# Side-chain changes in a minibinder against endoribonuclease YbeY

The target is endoribonuclease YbeY from Candidatus Cloacimonadota, a member of a bacterial enzyme family involved in ribosomal RNA maturation.

Target sequence: MNYLDFNLVNNTEYEVNENLLLSCAKKILKEELPGKRVELNLLLCDDTVMQNYNRTFRGDDSVTDVLCFNYYDSILETEDKAFPSLYCDIIIDIKQLERQKGTKSMENELIEIFIHSLLHALGYDHIKLEDRLLMEEKEKQYINKIVGDKTSG

Starting binder, an 88-residue minibinder with three helices: SLNYDKLSEEDKELIKELAEAVAELDKKLDALEEKKGEMSEEEFKEKRKEILKEYAEETKELFEEFKKRRISDILIMRTIKVLRRKRQ

Modelled complex:
């Protein structure tokens, strides 16, 4: 069982299913970081706010669909159990998701971006082909588990 | 954490320093935008890139300090918004 501190801020008019996001995070973290402490902060925003984040923190005034800031330090996990094993901020631009989702529902697009971001925060990457294929397999696994449950209910 | 009450007075002073740098960045970018019609598109892009680079260099050590203190970027931005309102 994980000790999960999940904080969601919705700065948009999109009606987010918070319980779905929490359930998704719990399922992933149970498998990927069993028994670990996690702090996860999620902000849903628009283009203006995303541009401000990009500009302030990266010196780049464009927009993107997601920014992920991982503050995890594995040395602190082993020496100071008061700090979380994963400490992550995820910022998602809802307007950009609306533009890129194609035929998907907004809810499915958001879940997929959230899963992708959380896997990156856990240390998965897609630079080498071998690593990319593993990450894509994990993404599909969690997407199918979460989206499949939704559509079957 | 997104808990504002966890910010020490020193943390708040560091965020105030960033807020001042962001305000100066905004001022420089606005001034450049007003001159857009007086230069080529390539000149405008290069000057904008220089302004953003200067900002990044000015704030580099500040962001390293935020990371050591584990101050959430989301909380930093919310605090900057509050600080901007008080100056008006």
């Amino acid at each position: 069982m994980n000790y999960l501190d999940f904080n969601l801020v919705n700065n948009t008019e999109y009606e987010v299913n918070e319980n779905l996001l929490l359930s998704c995070a719990k399922k992933i973290l149970k498998e990927e970081l069993p028994g670990k402490r996690v702090e996860l902060n999620l902000l849903l925003c628009d283009d203006t706010v995303m541009q401000n984040y990009n500009r302030t923190f990266r010196g780049d005034d464009s927009v993107t669909d997601v920014l992920c800031f991982n503050y995890y330090d594995s040395i602190l996990e082993t020496e100071d159990k008061a700090f979380p094993s994963l400490y992550c901020d995820i910022i998602i631009d809802i307007k950009q998701l609306e533009r890129q989702k194609g035929t998907k529902s907004m809810e499915n697009e958001l879940i997929e971006i959230f899963i992708h971001s959380l896997l990156h925060a856990l240390g998965y990457d897609h630079i080498k082909l071998e690593d990319r294929l593993l990450m894509e397999e994990k993404e599909k696994q969690y997407i199918n588990k979460i989206v499949g449950d939704k559509t079957s209910g | 954490s997104l808990n504002y009450d966890k910010l020490s007075e020193e943390d708040k002073e560091l965020i105030k320093e960033l807020a001042e740098a962001v305000a100066e960045l905004d001022k420089k970018l606005d001034a450049l935008e007003e001159k857009k019609g007086e230069m080529s598109e390539e000149e405008f892009k290069e000057k904008r890139k220089e302004i953003l680079k200067e900002y990044a260099e000015e704030t580099k050590e500040l962001f390293e300090e935020f990371k050591k203190r584990r101050i959430s970027d989301i909380l930093i931005m919310r605090t900057i918004k509050v600080l901007r309102r008080k100056r008006q």

The site on the target spans a helix bearing Arg55, Thr56 and Phe57, the following loop with Gly59, Asp60 and Asp61, and strands bearing Asn41, Leu43, Phe69, Asp89 and Ile91. All structures and outcomes described here come from computation, and none has been measured experimentally. Each round alters the current lead, the best design so far, which is initially the starting binder.

## Round 1: Ser1Asn/Leu2Tyr

At the binder's N-terminus, the Ser1 backbone hydrogen-bonds to target Glu39, and Leu2 rests against target Asn41. Ser1Asn/Leu2Tyr is predicted to be a much worse binder and is discarded. No reliable bound arrangement emerges. The bulkier tyrosine may fit poorly against the strand, although the two changes cannot be separated.

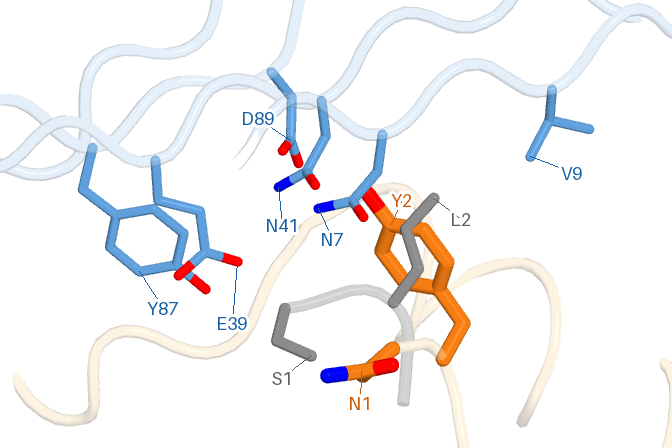
Ser1Asn/Leu2Tyr near target Glu39 and Asn41, with old side chains in gray, new ones in orange and target residues in blue. Here and below, any dashes link polar atoms that lie close in one sampled model; the text follows the consensus of the predictions, so the two can differ.

## Round 2: Leu29Asp/Tyr55Glu

Binder Leu29, in helix 1, grazes target Arg55, while binder Tyr55, in helix 2, lies against target Thr56 and hydrogen-bonds to its backbone. With Leu29Asp/Tyr55Glu in place, predicted binding is far weaker than for the current lead, which stands. The variant cannot be placed with confidence. Two carboxylates probably substitute poorly for side chains that cover the target helix.

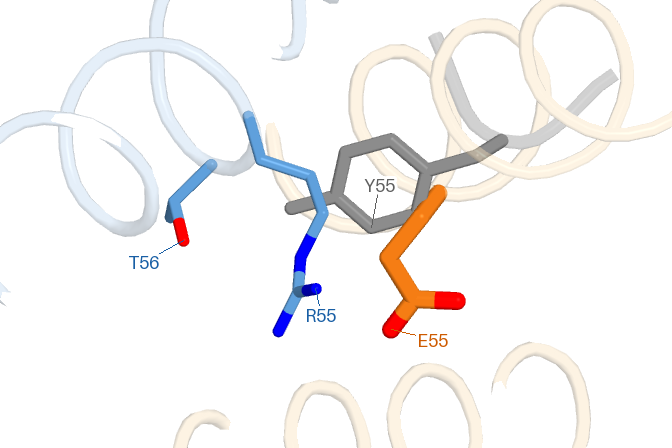
Tyr55Glu beside target Arg55 and Thr56.

## Round 3: Leu52Ala/Ser72Asp

Binder Leu52, in helix 2, contacts target Arg55 and Gly59, and Ser72, in the loop before helix 3, hydrogen-bonds to target Asp89. Leu52Ala/Ser72Asp is expected to impair binding severely and is dropped. Its bound position is uncertain. Alanine offers less surface, and the new aspartate would face another negative charge, so either could be responsible.

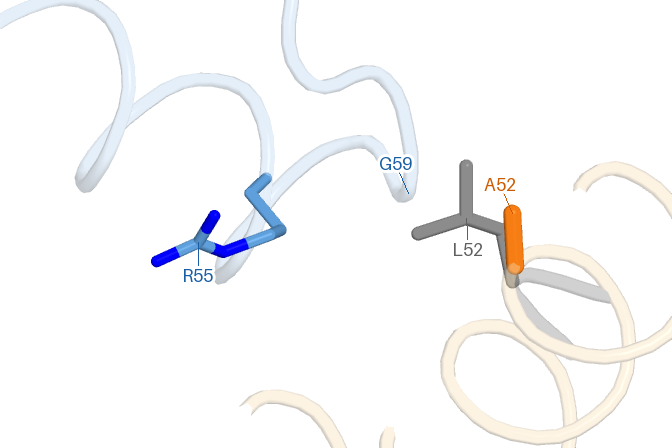
Leu52Ala, superimposed on the earlier design's pose, near target Arg55 and Gly59.

## Round 4: Leu18Asn/Arg70Gln

Binder Leu18, in helix 1, only brushes target Thr56, whereas the loop residue Arg70 lies against target Phe83 and Tyr87. For the Leu18Asn/Arg70Gln variant, the modelled interaction is strongly disfavoured, and the lead is unchanged. No dependable complex is obtained. Glutamine may lose arginine's favourable contact with aromatic rings, or asparagine may disturb the binder's own helical packing.

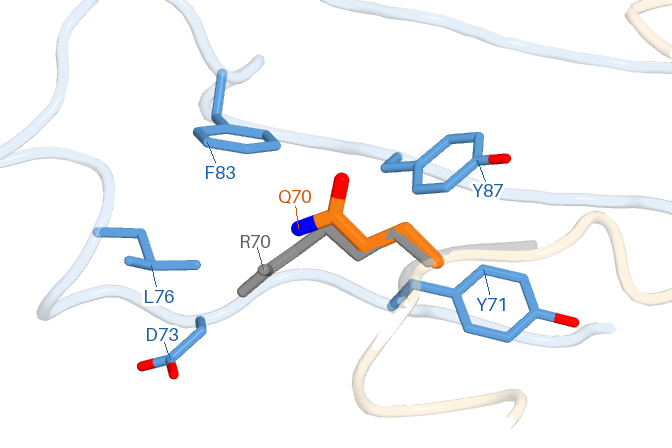
Arg70Gln, overlaid on the earlier pose, near target Tyr71, Phe83 and Tyr87.

## Round 5: Ala19Val/Ala23Glu

Neither of these alanines in binder helix 1 makes a persistent contact with the target. The Ala19Val/Ala23Glu variant's predicted engagement remains about steady, and it is not adopted. The new side chains also stay clear of the target, which probably explains the tolerance. Elsewhere, binder Leu52 gains contact with target Asp61, and binder Ile74 loses contact with target Tyr53.

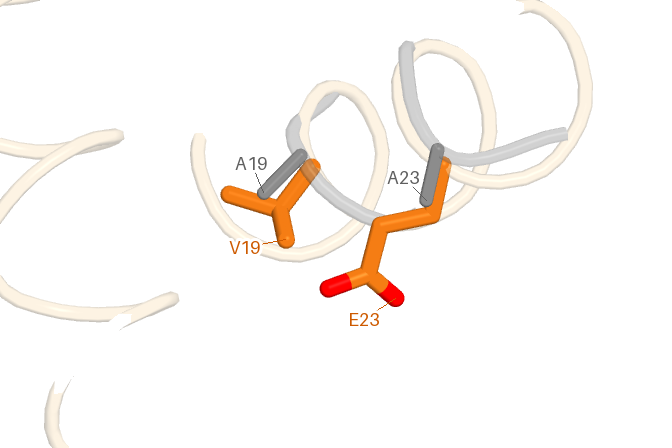
Ala19Val/Ala23Glu, with no target residue close enough to be drawn.

## Round 6: Tyr55Phe/Arg70Asp

This pair removes the hydroxyl from binder Tyr55, which hydrogen-bonds to the target Thr56 backbone, and reverses the charge of binder Arg70, beside target Phe83 and Tyr87. Following Tyr55Phe/Arg70Asp, the target is predicted to be bound far less well, so neither change is kept. The model finds no convincing placement. Both the missing hydroxyl and an acid next to aromatic rings are plausible causes.

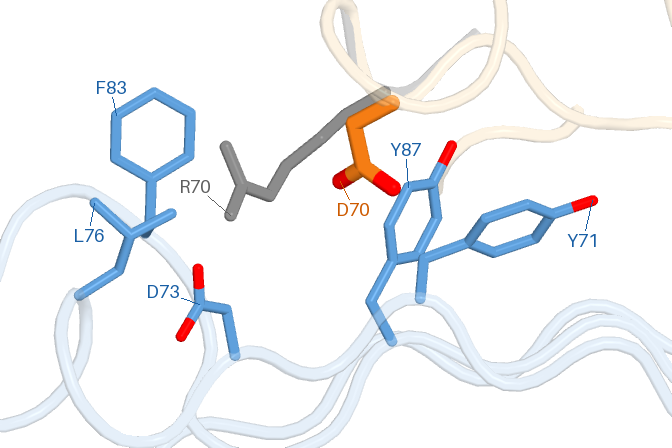
Arg70Asp, set onto the earlier pose, near target Phe83 and Tyr87.

## Round 7: Arg48Lys/Glu58Asp

In binder helix 2, Arg48 forms a salt bridge with target Asp61 but also sits near the like charge of target Arg55. Glu58 has no lasting target contact. Arg48Lys/Glu58Asp is predicted to be a better binder and becomes the current lead. Lys48 retains the salt bridge without the close approach to Arg55, although binder Leu52 loses its contact with that arginine. Reduced repulsion is a likely explanation, but Asp58, still away from the target, may contribute indirectly.

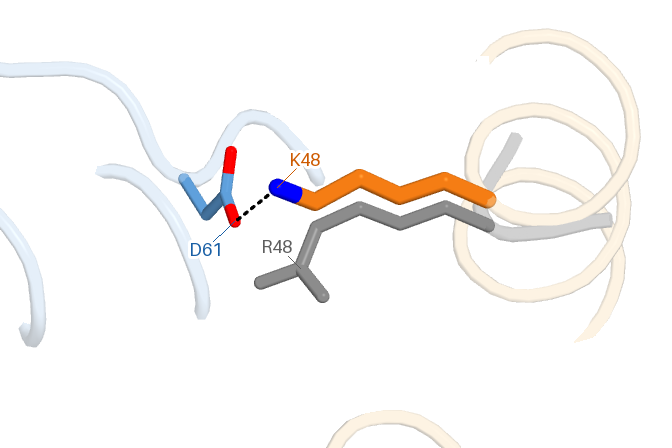
Arg48Lys beside target Asp61.

## Round 8: Leu29Phe/Ile71Ser

In the new lead, binder Leu29 rests against target Arg55, and the binder's loop residue Ile71 lightly touches target Tyr71 and Tyr87. With Leu29Phe/Ile71Ser in place, computed binding is much weaker, and the pair is set aside. No trustworthy pose results. Phenylalanine may crowd the arginine, or serine may deprive the loop of nonpolar support.

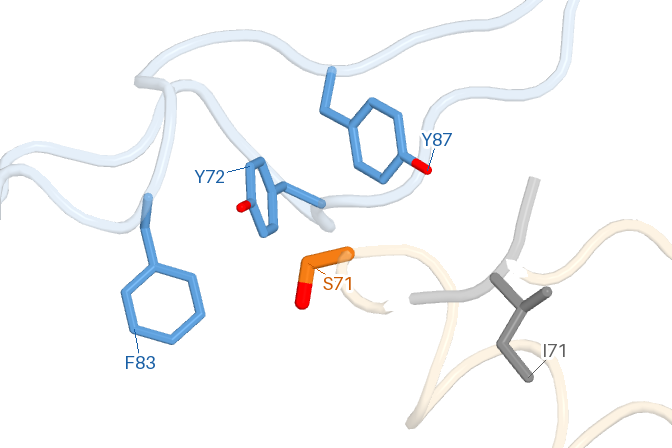
Ile71Ser, superimposed on the earlier pose, near target Tyr72, Phe83 and Tyr87.

## Round 9: Tyr55Phe/Ile74Arg

Binder Tyr55, the partner of target Thr56, again loses its hydroxyl. Binder Ile74, in helix 3, nestles against target Asn41, Leu43, Asp89 and Ile91, and its backbone hydrogen-bonds to Asp89. Tyr55Phe/Ile74Arg is expected to impair binding greatly and is not retained. The complex is poorly defined. A long, charged side chain probably suits this partly hydrophobic patch badly, though Tyr55Phe also appeared in the loss of round 6.

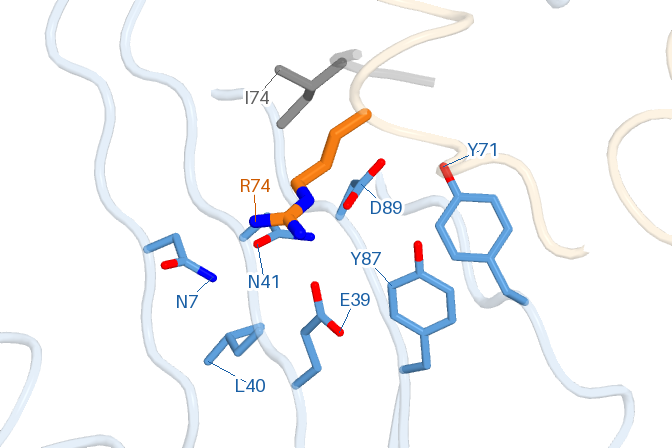
Ile74Arg, overlaid on the earlier pose, near target Asn41, Tyr87 and Asp89.

## Round 10: Leu2Ser/Asp26Lys

Binder Leu2 contacts target Asn41, and Asp26, in helix 1, forms a salt bridge with target Arg55. For the Leu2Ser/Asp26Lys variant, the predicted interaction is heavily disfavoured, and the lead stays. Its docking is unresolved. Lysine would turn an attraction into a repulsion, while serine would cover less of the target strand.

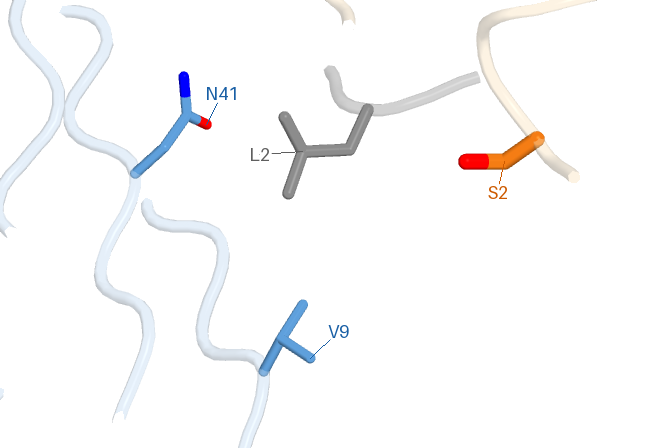
Leu2Ser, set onto the earlier pose, near target Val9 and Asn41.

## Round 11: Ile76Val

Binder Ile76, in helix 3, sits against the ring of target Phe57. The Ile76Val variant's modelled engagement fades sharply, so isoleucine remains. No reliable bound structure is found. Because this change is made alone, the loss traces to the removal of one carbon, which suggests that the fit against Phe57 needs the full reach of isoleucine.

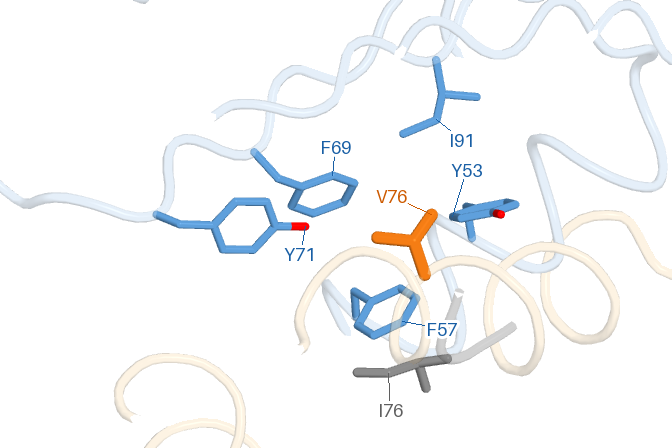
Ile76Val, superimposed on the earlier pose, near target Phe57, Phe69 and Tyr71.

## Round 12: Leu52Phe/Ile71Met

Binder Leu52 now contacts only target Gly59, and binder Ile71 skims target Tyr71 and Tyr87. Following Leu52Phe/Ile71Met, the target is predicted to be bound better, and this variant takes over as the current lead. Phe52 spreads across target Arg55, Gly59, Asp60 and Asp61, while Met71 remains as marginal as its predecessor. A broad ring plausibly suits a loop whose backbone is exposed at glycine, although neither change is tested alone.

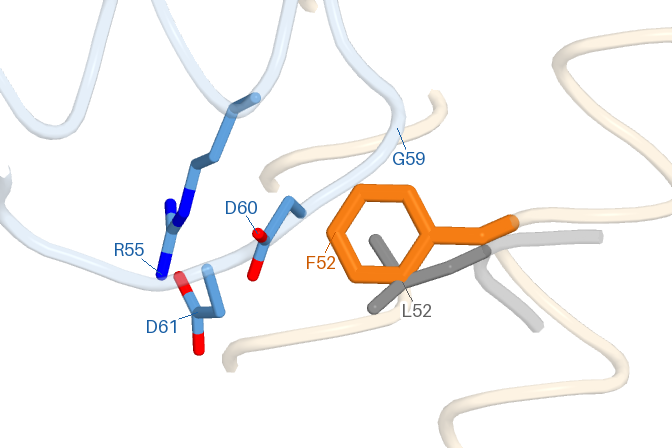
Leu52Phe against target Arg55, Gly59, Asp60 and Asp61.

## Round 13: Asp73Ala

Binder Asp73, at the start of helix 3, lies against target Phe57, Phe69 and Tyr71. Its backbone hydrogen-bonds to target Tyr71 and Asp89, and its side chain also bonds to that tyrosine. Asp73Ala is predicted to be a better binder and is carried forward. Ala73 gives up the side-chain bond and the packing against Tyr71, but keeps the backbone bonds and both phenylalanine contacts. Binder Leu18 also settles against target Thr56. Burying a carboxylate among aromatic rings, near the acidic Asp89, probably cost more than its hydrogen bond returned.

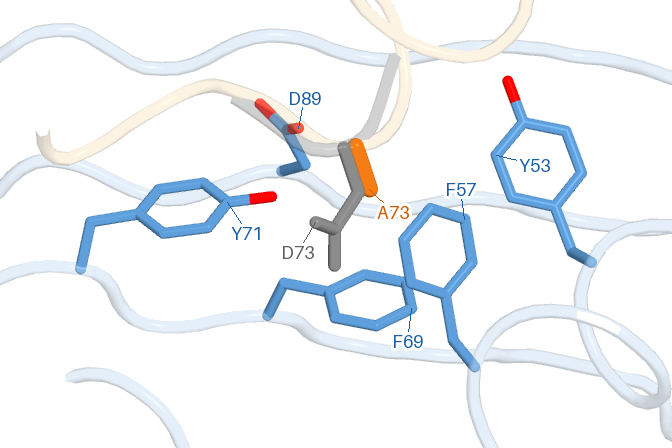
Asp73Ala among target Phe57, Phe69, Tyr71 and Asp89.

## Round 14: Lys48Trp/Arg70Gln

Binder Lys48 touches target Asp61 and forms a salt bridge with it, and binder Arg70 now lies against target Tyr72. With Lys48Trp/Arg70Gln in place, predicted binding is far weaker than for the current lead, which is retained. Trp48 and Gln70 touch the same partners, but the salt bridge disappears and the binder shifts on the target. The lost charge pairing may matter, yet Arg70Gln also featured in the loss of round 4.

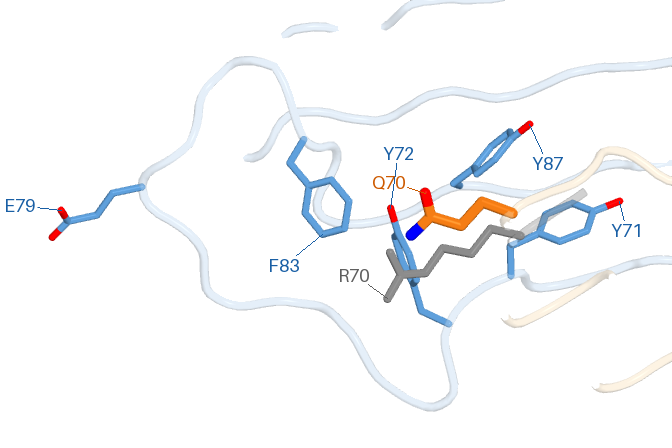
Arg70Gln near target Tyr71, Tyr72 and Tyr87.

## Round 15: Phe52Lys/Ile74Leu

Binder Phe52 covers target Arg55 and the Gly59 to Asp61 loop, while binder Ile74 contacts target Asn41, Leu43, Asp89 and Ile91. Phe52Lys/Ile74Leu is expected to impair binding and is not kept. Lys52 forms a salt bridge with Asp60 but otherwise touches only Gly59. Leu74 loses Asn41, Leu43 and the backbone bond to Asp89. Binder Tyr55 gains contact with target Gly59, but binder Leu2, Leu29 and Lys48 lose packing contacts. The new charge pair apparently cannot offset the poorer fit.

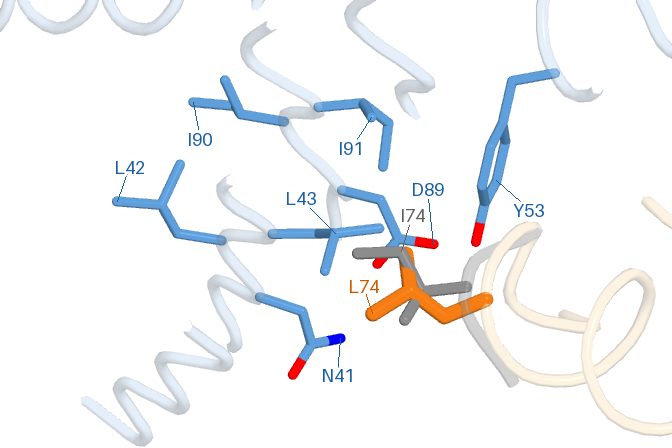
Ile74Leu near target Asn41, Leu43, Asp89 and Ile91.

## Round 16: Leu18Lys/Ala73Ser

Binder Leu18 rests against target Thr56. Binder Ala73 contacts target Phe57 and Phe69, with backbone bonds to target Tyr71 and Asp89. For the Leu18Lys/Ala73Ser variant, the computed interaction is strongly disfavoured, and both changes are discarded. No credible pose emerges. Serine returns polarity to an aromatic pocket, but even aspartate allowed a defined complex there, so lysine at position 18 may be the larger problem.

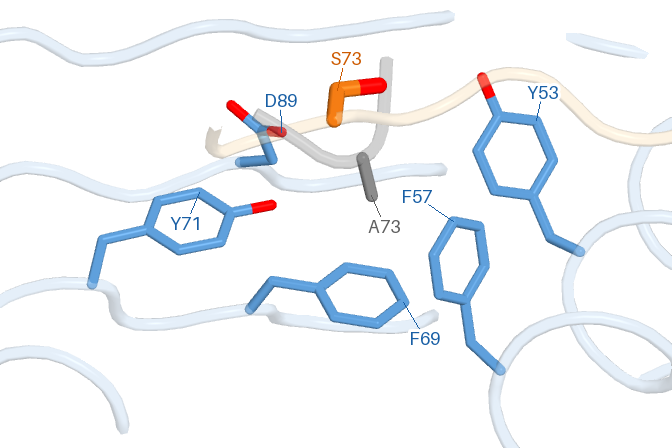
Ala73Ser, overlaid on the earlier pose, among target Phe57, Phe69 and Tyr71.

## The resulting design

The best design is the lead from round 13, carrying Arg48Lys/Leu52Phe/Glu58Asp/Ile71Met/Asp73Ala. It is predicted to bind far better than the starting binder, and its interface is modelled with confidence.

Final sequence: SLNYDKLSEEDKELIKELAEAVAELDKKLDALEEKKGEMSEEEFKEKKKEIFKEYAEDTKELFEEFKKRRMSAILIMRTIKVLRRKRQ

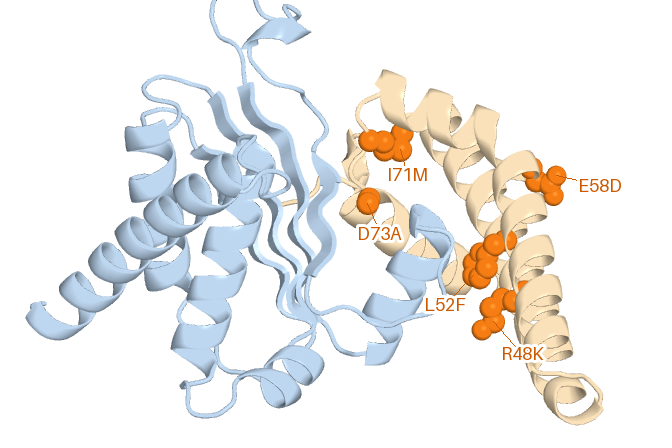
The whole final complex, with the target in pale blue, the binder in pale orange and side chains that differ from the start as orange spheres.

## What this target asks of a binder

The predictions favour a closely fitted nonpolar surface on binder helix 3. Position 73 does best as alanine against target Phe57 and Phe69, with its backbone bonded to target Tyr71 and Asp89. Position 76 prefers isoleucine to valine against Phe57. These two preferences rest on single changes. Binder Ile74 fills the patch at target Leu43 and Ile91, while Met77, never varied, contacts target Tyr53 and Phe57.

Around the target helix and its following loop, the favoured binder has a broad aromatic ring at 52, lysine at 48 for target Asp61, aspartate at 26 for target Arg55, and tyrosine at 55 for the target Thr56 backbone. It also keeps leucines at 2, 18 and 29, arginine at 70, and serine at 72 for target Asp89. These choices are less certain because they were examined only in pairs.

The predictions argue against charged residues in the nonpolar patches, like charges facing target Arg55 or Asp89, and shortening or reshaping well-fitted hydrophobic side chains. An added salt bridge or hydrogen bond appears to be a poor exchange for that fit.